The target is a DUF1318 domain-containing protein from Enterobacterales, possibly a single domain of it: MSTLFKAGKFRTGVAALTLMVSSSAFALTLDEAKQQGLAGETFSGYIAPVESAASRDDVKKLVKEINVARSQKYSELAQGNRMKADEVAKIAGQKLVTRAAKGEYVLGINGQWLKK

The starting design is a 76-residue minibinder: QNLTPEEIQIFRYFAAKAKDFGEDRGGAIFQDFANKVEKEGFDSVTEDDLAALRSVLGIFRSKDSVLRAIKVYQKL

The predicted pose of the binder on its target:
């Protein structure tokens, strides 16, 4: 890990890029989906696909995986703090929508997508 | 009991972002809450203050629920 990052940006970058193409080039990440306007944060605390991307299998899979993991975290925090899981999710939604980067889409309380 | 400046700032962040989404009333409610607690202390919080917060985000049932929400927010 550290040796790869110390090996010089050009040569290290080329090798890392080759490995990513061969090993994980097809997996959509949350950061990629947000940056490309395919999915966005909601005040519920769960991500949702932007309507134009909702039929894409990679977006559906990402949304499901992220939201399952979030649901588990919200339930754990809720139990530890005498709250309901949906209350924790709404706190998370407030934080996540507030922190969404410029150019990312978020789903407003009224059900309309807004670009930050 | 008092809130730290960091804890009060959470409500100021909510206020600023509510305005970015055209939720000016909700933003004002969070801002007014932060201002009141900063000036008068958390002990000054009344049921009317909690009702205002609930109108924006329904989790604020009591002063204790505000403290729990802050704690959970910081863990998220």
């Amino acid at each position: 890990m550290s040796t790869l990052f110390k090996a010089g940006k050009f040569r290290t970058g080329v090798a890392a890029l080759t490995l990513m193409v061969s090993s994980s080039a097809f997996a959509l990440t949350l950061d990629e989906a947000k940056q490309q306007g395919l999915a966005g944060e909601t005040f519920s605390g769960y991500i949702a696909p932007v309507e134009s991307a909702a039929s894409r299998d990679d977006v559906k899979k990402l949304v499901k995986e992220i939201n399952v993991a979030r649901s588990q975290k919200y339930s754990e925090l809720a139990q530890g703090n005498r709250m309901k899981a949906d209350e924790v999710a709404k706190i998370a939604g407030q934080k996540l929508v507030t922190r969404a980067a410029k150019g990312e889409y978020v789903l407003g309380i009224n059900g309309q997508w807004l670009k930050k | 009991q008092n809130l730290t400046p960091e804890e009060i700032q959470i409500f100021r962040y909510f206020a600023a972002k509510a305005k970015d989404f055209g939720e000016d009333r909700g933003g004002a409610i969070f801002q007014d809450f932060a201002n009141k607690v900063e000036k008068e202390g958390f002990d000054s919080v009344t049921e009317d203050d909690l009702a205002a917060l609930r109108s924006v985000l329904g989790i604020f049932r009591s002063k204790d629920s505000v403290l729990r929400a802050i704690k959970v927010y910081q863990k998220l």

The site has a helical part, where target Leu77, Met83, Val88, Ile91 and Ala92 offer a nonpolar surface alongside charged Arg82 and Glu87. The binder meets it with helix 4 and nearby loops. Binder helix 1 reaches from target Gln94 and Thr98 to the strands carrying Val106, Leu114 and Lys116.

All structures and effects here come from computation, not experiment. Each candidate is compared with the parent sequence, the best design so far, and its replacements carry forward only if it improves on that parent.

## Candidate 1: positions 61 and 76

Changing Arg61 to Gln and Leu76 to Phe is predicted to weaken binding sharply. In a binder loop, Gln61 loses arginine's salt bridge to target Glu87. At the binder's C-terminus, Phe76 still meets target Tyr74, Leu77 and Ala92 but trades Ile91 for Val88. Either the lost charge or the bulkier ring could be responsible.

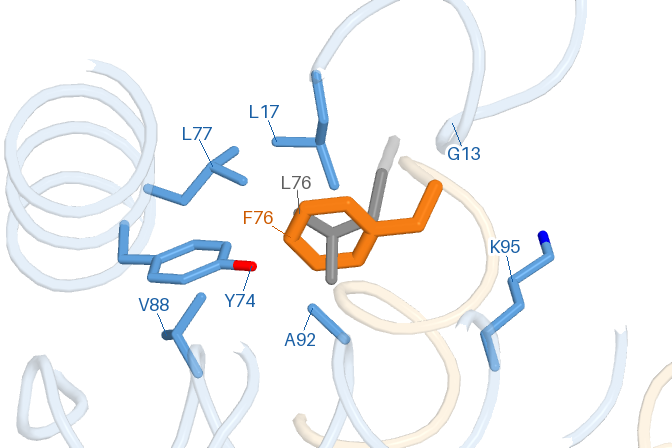
Leu76 to Phe near target Tyr74, Leu77, Val88 and Ala92, with the old side chain gray, the new one orange and target residues blue. The close-ups each come from a single predicted structure, whose polar contacts are dashed; only those that persist from model to model count as bonds in the text.

## Candidate 2: position 57

Leu57 to Asp is predicted to destabilize the complex. The loop leucine rests against target Lys90, whereas aspartate finds no lasting partner and the binder docks differently. Leucine may be using the lysine's hydrocarbon stem, which a short, charged side chain would cover poorly.

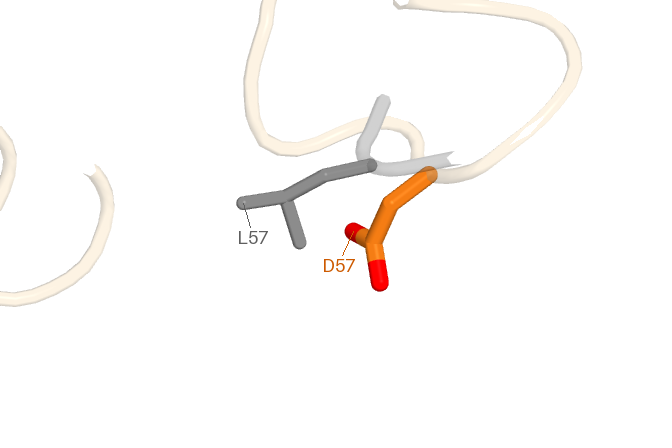
Leu57 to Asp, with the old binder overlaid on the new pose and no target residue near enough to draw.

## Candidate 3: positions 57 and 72

With Leu57 to Val and Val72 to Arg, the design is predicted to bind far worse. In the parent sequence, Leu57 meets target Lys90, and Val72 on helix 4 nestles among target Asn81, Met83, Val88 and Ile91. A long, charged arginine plausibly fits badly there, but the variant cannot be placed reliably, and Val57 may contribute.

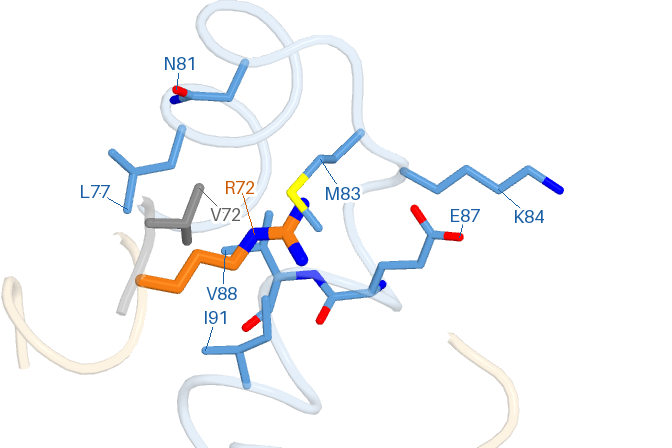
Val72 to Arg, overlaid on the parent's pose among target Asn81, Met83, Val88 and Ile91.

## Candidate 4: positions 30 and 61

Phe30 to Tyr with Arg61 to Thr is predicted to leave binding about the same. Either ring on helix 2 only grazes target Gln94. Thr61 gives up the salt bridge to target Glu87, while helix 1 gains some packing. The bridge therefore looks dispensable, which casts suspicion on Phe76 in candidate 1.

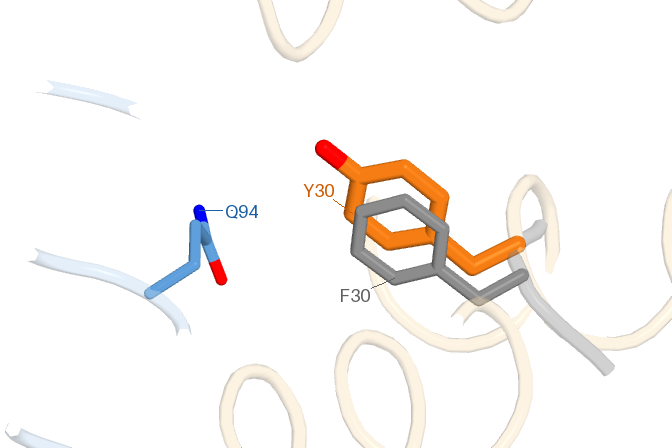
Phe30 to Tyr beside target Gln94.

## Candidate 5: positions 14 and 57

Together, Phe14 to Arg and Leu57 to Lys are predicted to weaken binding. Position 14 on helix 1 lets go of target Gln94, and position 57 of target Lys90. The binder shifts, and its Phe21 leaves target Val97 and Val106. Both replacements put positive charge where nonpolar packing was, perhaps a poor match for this lysine-rich surface.

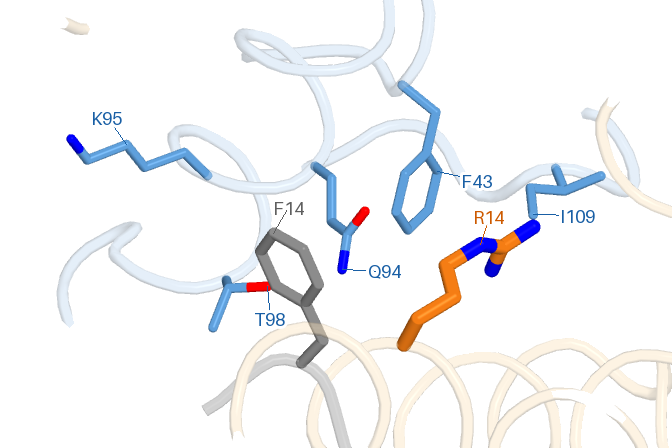
Phe14 to Arg near target Gln94, Lys95 and Thr98.

## Candidate 6: positions 75 and 76

Lys75 to Leu and Leu76 to Asp are predicted to destabilize the complex severely. No dependable binding arrangement emerges. In the parent sequence both residues touch target Leu77, and Leu76 also covers target Tyr74, Ile91 and Ala92. Burying a carboxylate there would probably be costly, although the replacements are not tested separately.

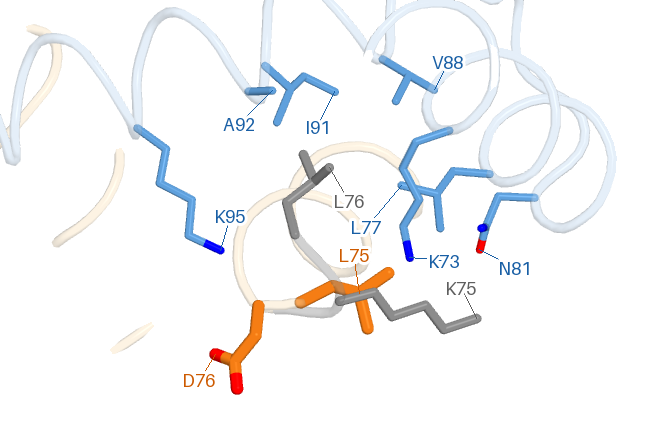
Lys75 to Leu and Leu76 to Asp near target Leu77, Ile91 and Ala92.

## Candidate 7: positions 68 and 69

The candidate carrying Arg68 to Gly and Ala69 to Ser is predicted to bind much worse. Arg68 lies against target Arg82 and Met83 despite the like charge, and Ala69 against target Ile91. Their successors make only glancing contact. Glycine and serine also favor helices less, so a looser helix 4 may compound the lost packing.

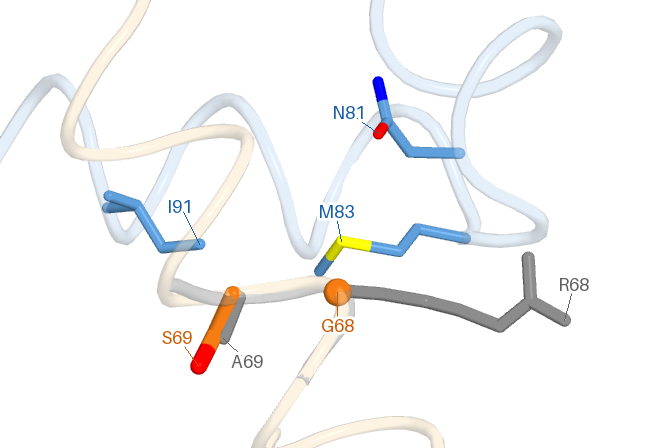
Arg68 to Gly and Ala69 to Ser near target Asn81, Met83 and Ile91, with the old binder overlaid on the new pose.

## Candidate 8: positions 18 and 20

Changing Ala18 to Tyr and Asp20 to Glu is predicted to strengthen binding. Neither original helix 1 residue engages the target consistently. Now Tyr18 reaches target Ile109, Glu20 brushes target Leu114 and Lys116, and the neighboring Phe21 picks up target Phe43 and Gly108. Longer side chains seem to close a gap, though their individual shares are unknown. Both join the parent sequence.

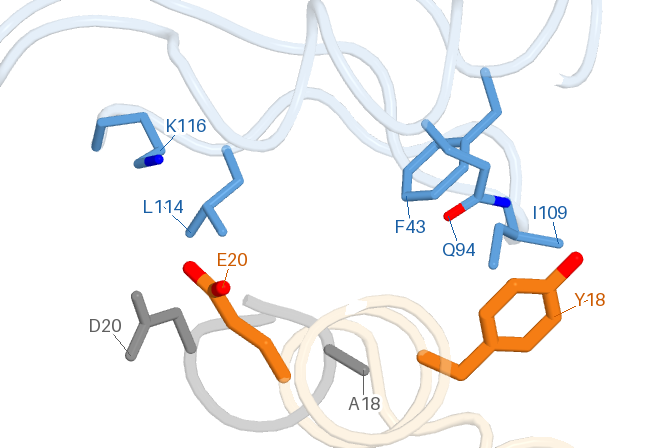
Ala18 to Tyr and Asp20 to Glu near target Ile109, Leu114 and Lys116.

## Candidate 9: position 59

Ile59 to Arg is predicted to weaken binding greatly. The loop isoleucine spans target Glu87 and Ile91. Arginine keeps only Glu87, and binder Arg61 loses its salt bridge to that residue. Covering nonpolar Ile91 appears to matter more than bringing another positive charge toward the glutamate.

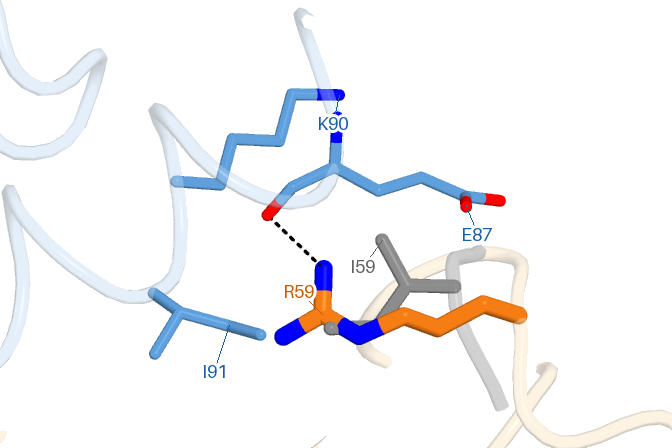
Ile59 to Arg beside target Glu87, Lys90 and Ile91.

## Candidate 10: positions 68 and 76

Combining Arg68 to Glu with Leu76 to Gln is predicted to destabilize the complex substantially. Glu68 stays on target Met83 but lacks arginine's hydrogen bonds to the backbone of target Asn81 and Arg82, and forms no salt bridge in return. Gln76 leaves target Leu77 and Ile91, touching Ala92 and Lys95. These losses apparently outweigh any relief of repulsion from target Arg82.

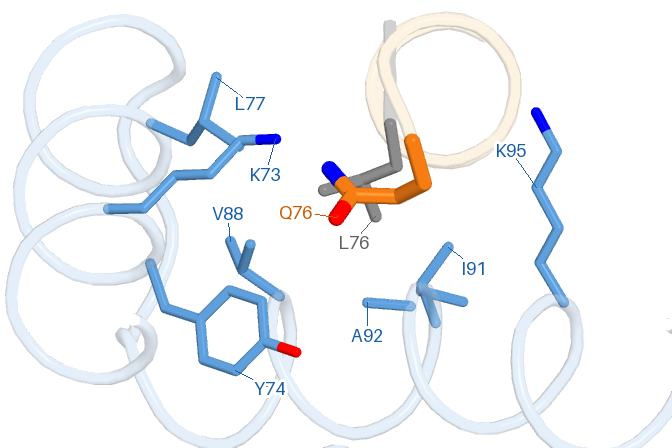
Leu76 to Gln near target Leu77, Ile91, Ala92 and Lys95.

## Candidate 11: positions 17 and 72

With Lys17 to Ile and Val72 to Asn, the design is predicted to bind far worse. Its placement is too uncertain to read new contacts. In the parent sequence, Lys17 on helix 1 lies along target Phe43, Val97 and Thr98, while Val72 occupies the nonpolar helical patch. As in candidate 3, polarity at position 72 is a likely but unproven cause.

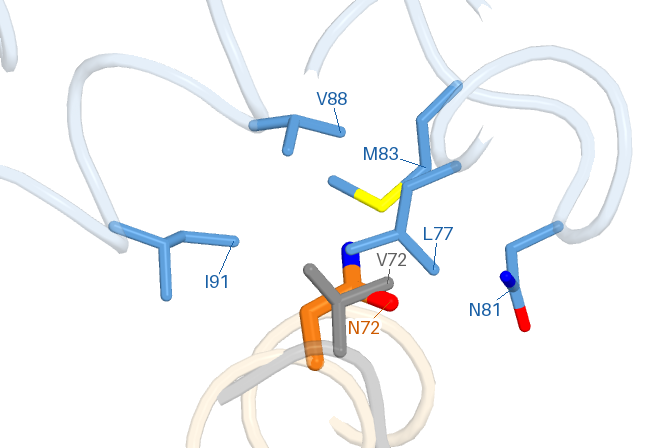
Val72 to Asn, overlaid on the parent's pose near target Leu77, Met83, Val88 and Ile91.

## Candidate 12: position 73

On its own, Tyr73 to Gln is predicted to weaken binding sharply. This helix 4 position still meets target Ile91 and Lys95 and keeps its backbone hydrogen bond to Lys95, so its own contacts do not explain the drop. Nearby, binder Val72 loses target Leu77, and binder Lys75 loses a hydrogen bond to target Asn81. The broad ring may help seat the helix.

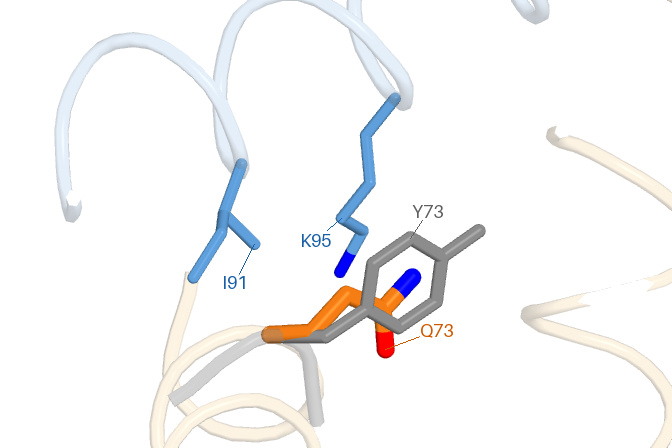
Tyr73 to Gln beside target Ile91 and Lys95.

## Candidate 13: position 59

Ile59 to Met is predicted to stabilize the complex. Methionine has the same target partners, Glu87 and Ile91, so the contacts offer no obvious reason. Its flexible, unbranched chain may fit them more closely while staying nonpolar. Binder Leu57 slips off target Lys90, suggesting that this contact is not essential. Met59 enters the parent sequence.

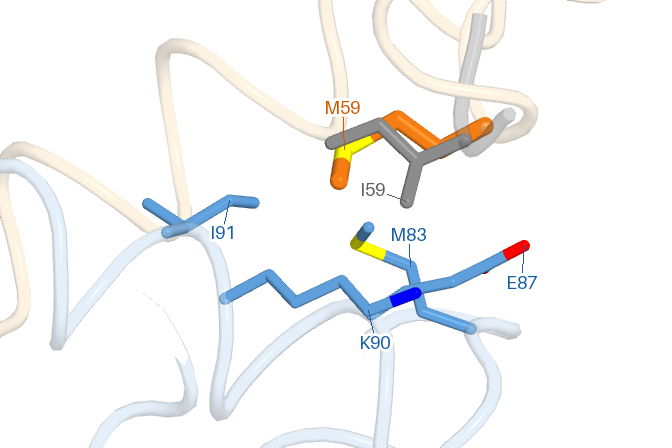
Ile59 to Met near target Met83, Glu87, Lys90 and Ile91.

## Candidate 14: positions 14 and 59

The candidate with Phe14 to Gln and Met59 to His is predicted to bind much worse. Gln14 still touches target Gln94, and His59 still touches target Glu87 and Ile91. With the partners unchanged, the cost may lie in making one or both side chains more polar, and so harder to remove from water.

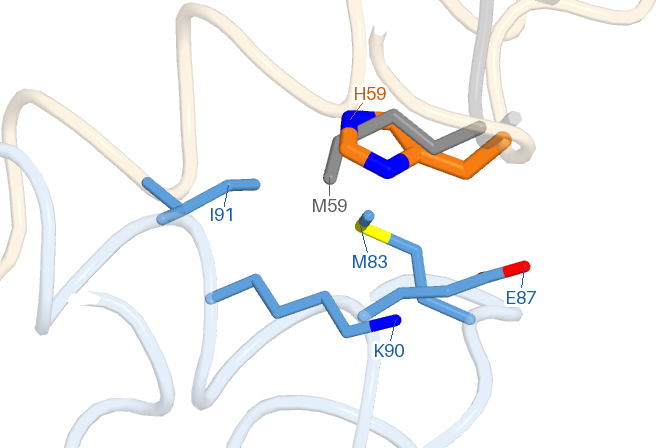
Met59 to His near target Met83, Glu87 and Ile91.

## Candidate 15: positions 20 and 21

Glu20 to Trp and Phe21 to Lys are predicted to destabilize the complex. Phe21 sits among target Phe43, Val106, Gly108 and Leu114, whereas Lys21 merely skims target Ile109. Trp20 keeps glutamate's contact with target Leu114 and spreads onto Val106 and Gly108. A ring one position earlier seems unable to stand in for the phenylalanine.

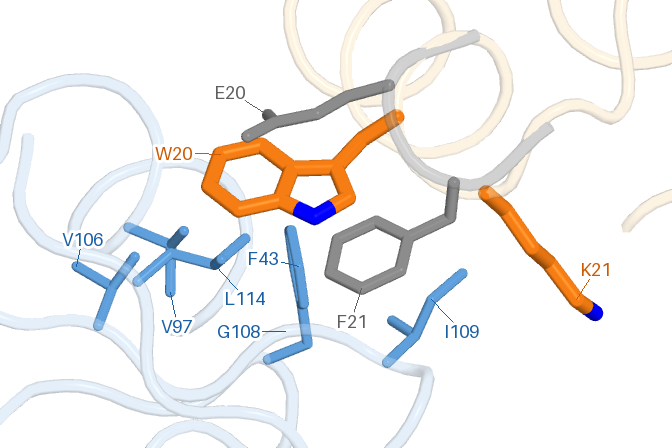
Glu20 to Trp and Phe21 to Lys near target Phe43, Val106 and Leu114, with the old binder overlaid on the new pose.

## Candidate 16: positions 59 and 74

Changing Met59 to Asp and Gln74 to Asp is predicted to weaken binding severely. Asp59 gains a salt bridge to target Lys84, but abandons target Ile91 and puts negative charge beside target Glu87, whose bridge to binder Arg61 disappears. Position 74 on helix 4 only grazes target Lys95 either way, making Asp59 the likelier cause, though it is not isolated.

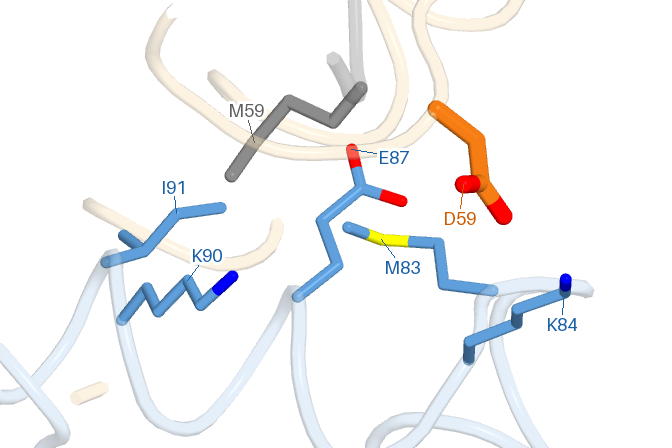
Met59 to Asp near target Lys84, Glu87 and Ile91.

## Candidate 17: positions 17 and 75

Together, Lys17 to Gly and Lys75 to Ala are predicted to strengthen binding. Gly17 surrenders most of lysine's packing but removes a positive charge near target Lys116, which now forms a salt bridge with binder Glu20. Ala75 stays against target Leu77 without lysine's hydrogen bond to Asn81. Better charge pairing may explain the gain, though neither replacement is tested alone. Both are kept.

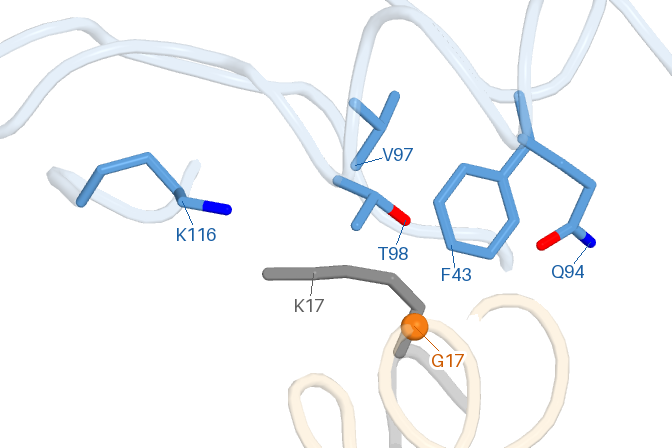
Lys17 to Gly near target Phe43, Val97, Thr98 and Lys116.

## What this target wants

Candidate 17 is the best overall and is predicted to bind far better than the start. It carries Lys17 to Gly, Ala18 to Tyr, Asp20 to Glu, Ile59 to Met and Lys75 to Ala.

Its sequence is: QNLTPEEIQIFRYFAAGYKEFGEDRGGAIFQDFANKVEKEGFDSVTEDDLAALRSVLGMFRSKDSVLRAIKVYQAL

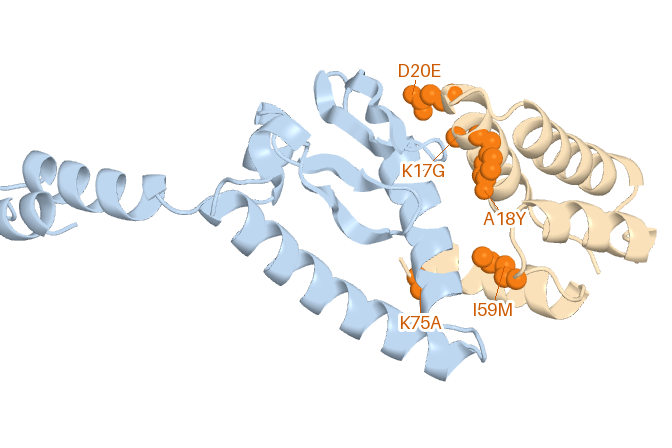
The final complex, with the target pale blue, the binder pale orange and side chains that differ from the start as orange spheres.

The predictions favor nonpolar coverage around target Ile91: flexible methionine at binder position 59, compact valine at 72, aromatic tyrosine at 73 and leucine at 76. Beside this patch, they favor keeping binder Arg68 and Ala69. Binder Asp64 pairs with target Arg82 but is never varied, while the salt bridge from binder Arg61 appears optional.

On binder helix 1, they favor rings: Phe14 against target Gln94, Tyr18 reaching target Gln94 and Ile109, and Phe21 on target Phe43 and the strands. Near target Lys116, the preferred combination is glutamate at binder position 20 with no positive charge at 17.

The main things to avoid are charged or strongly polar side chains at binder positions 14, 21, 57, 59, 72 and 76, and loss of the ring at 73. That advice is firmest at 57, 59 and 73, where single replacements are predicted to weaken binding. Elsewhere it is inferred from paired changes.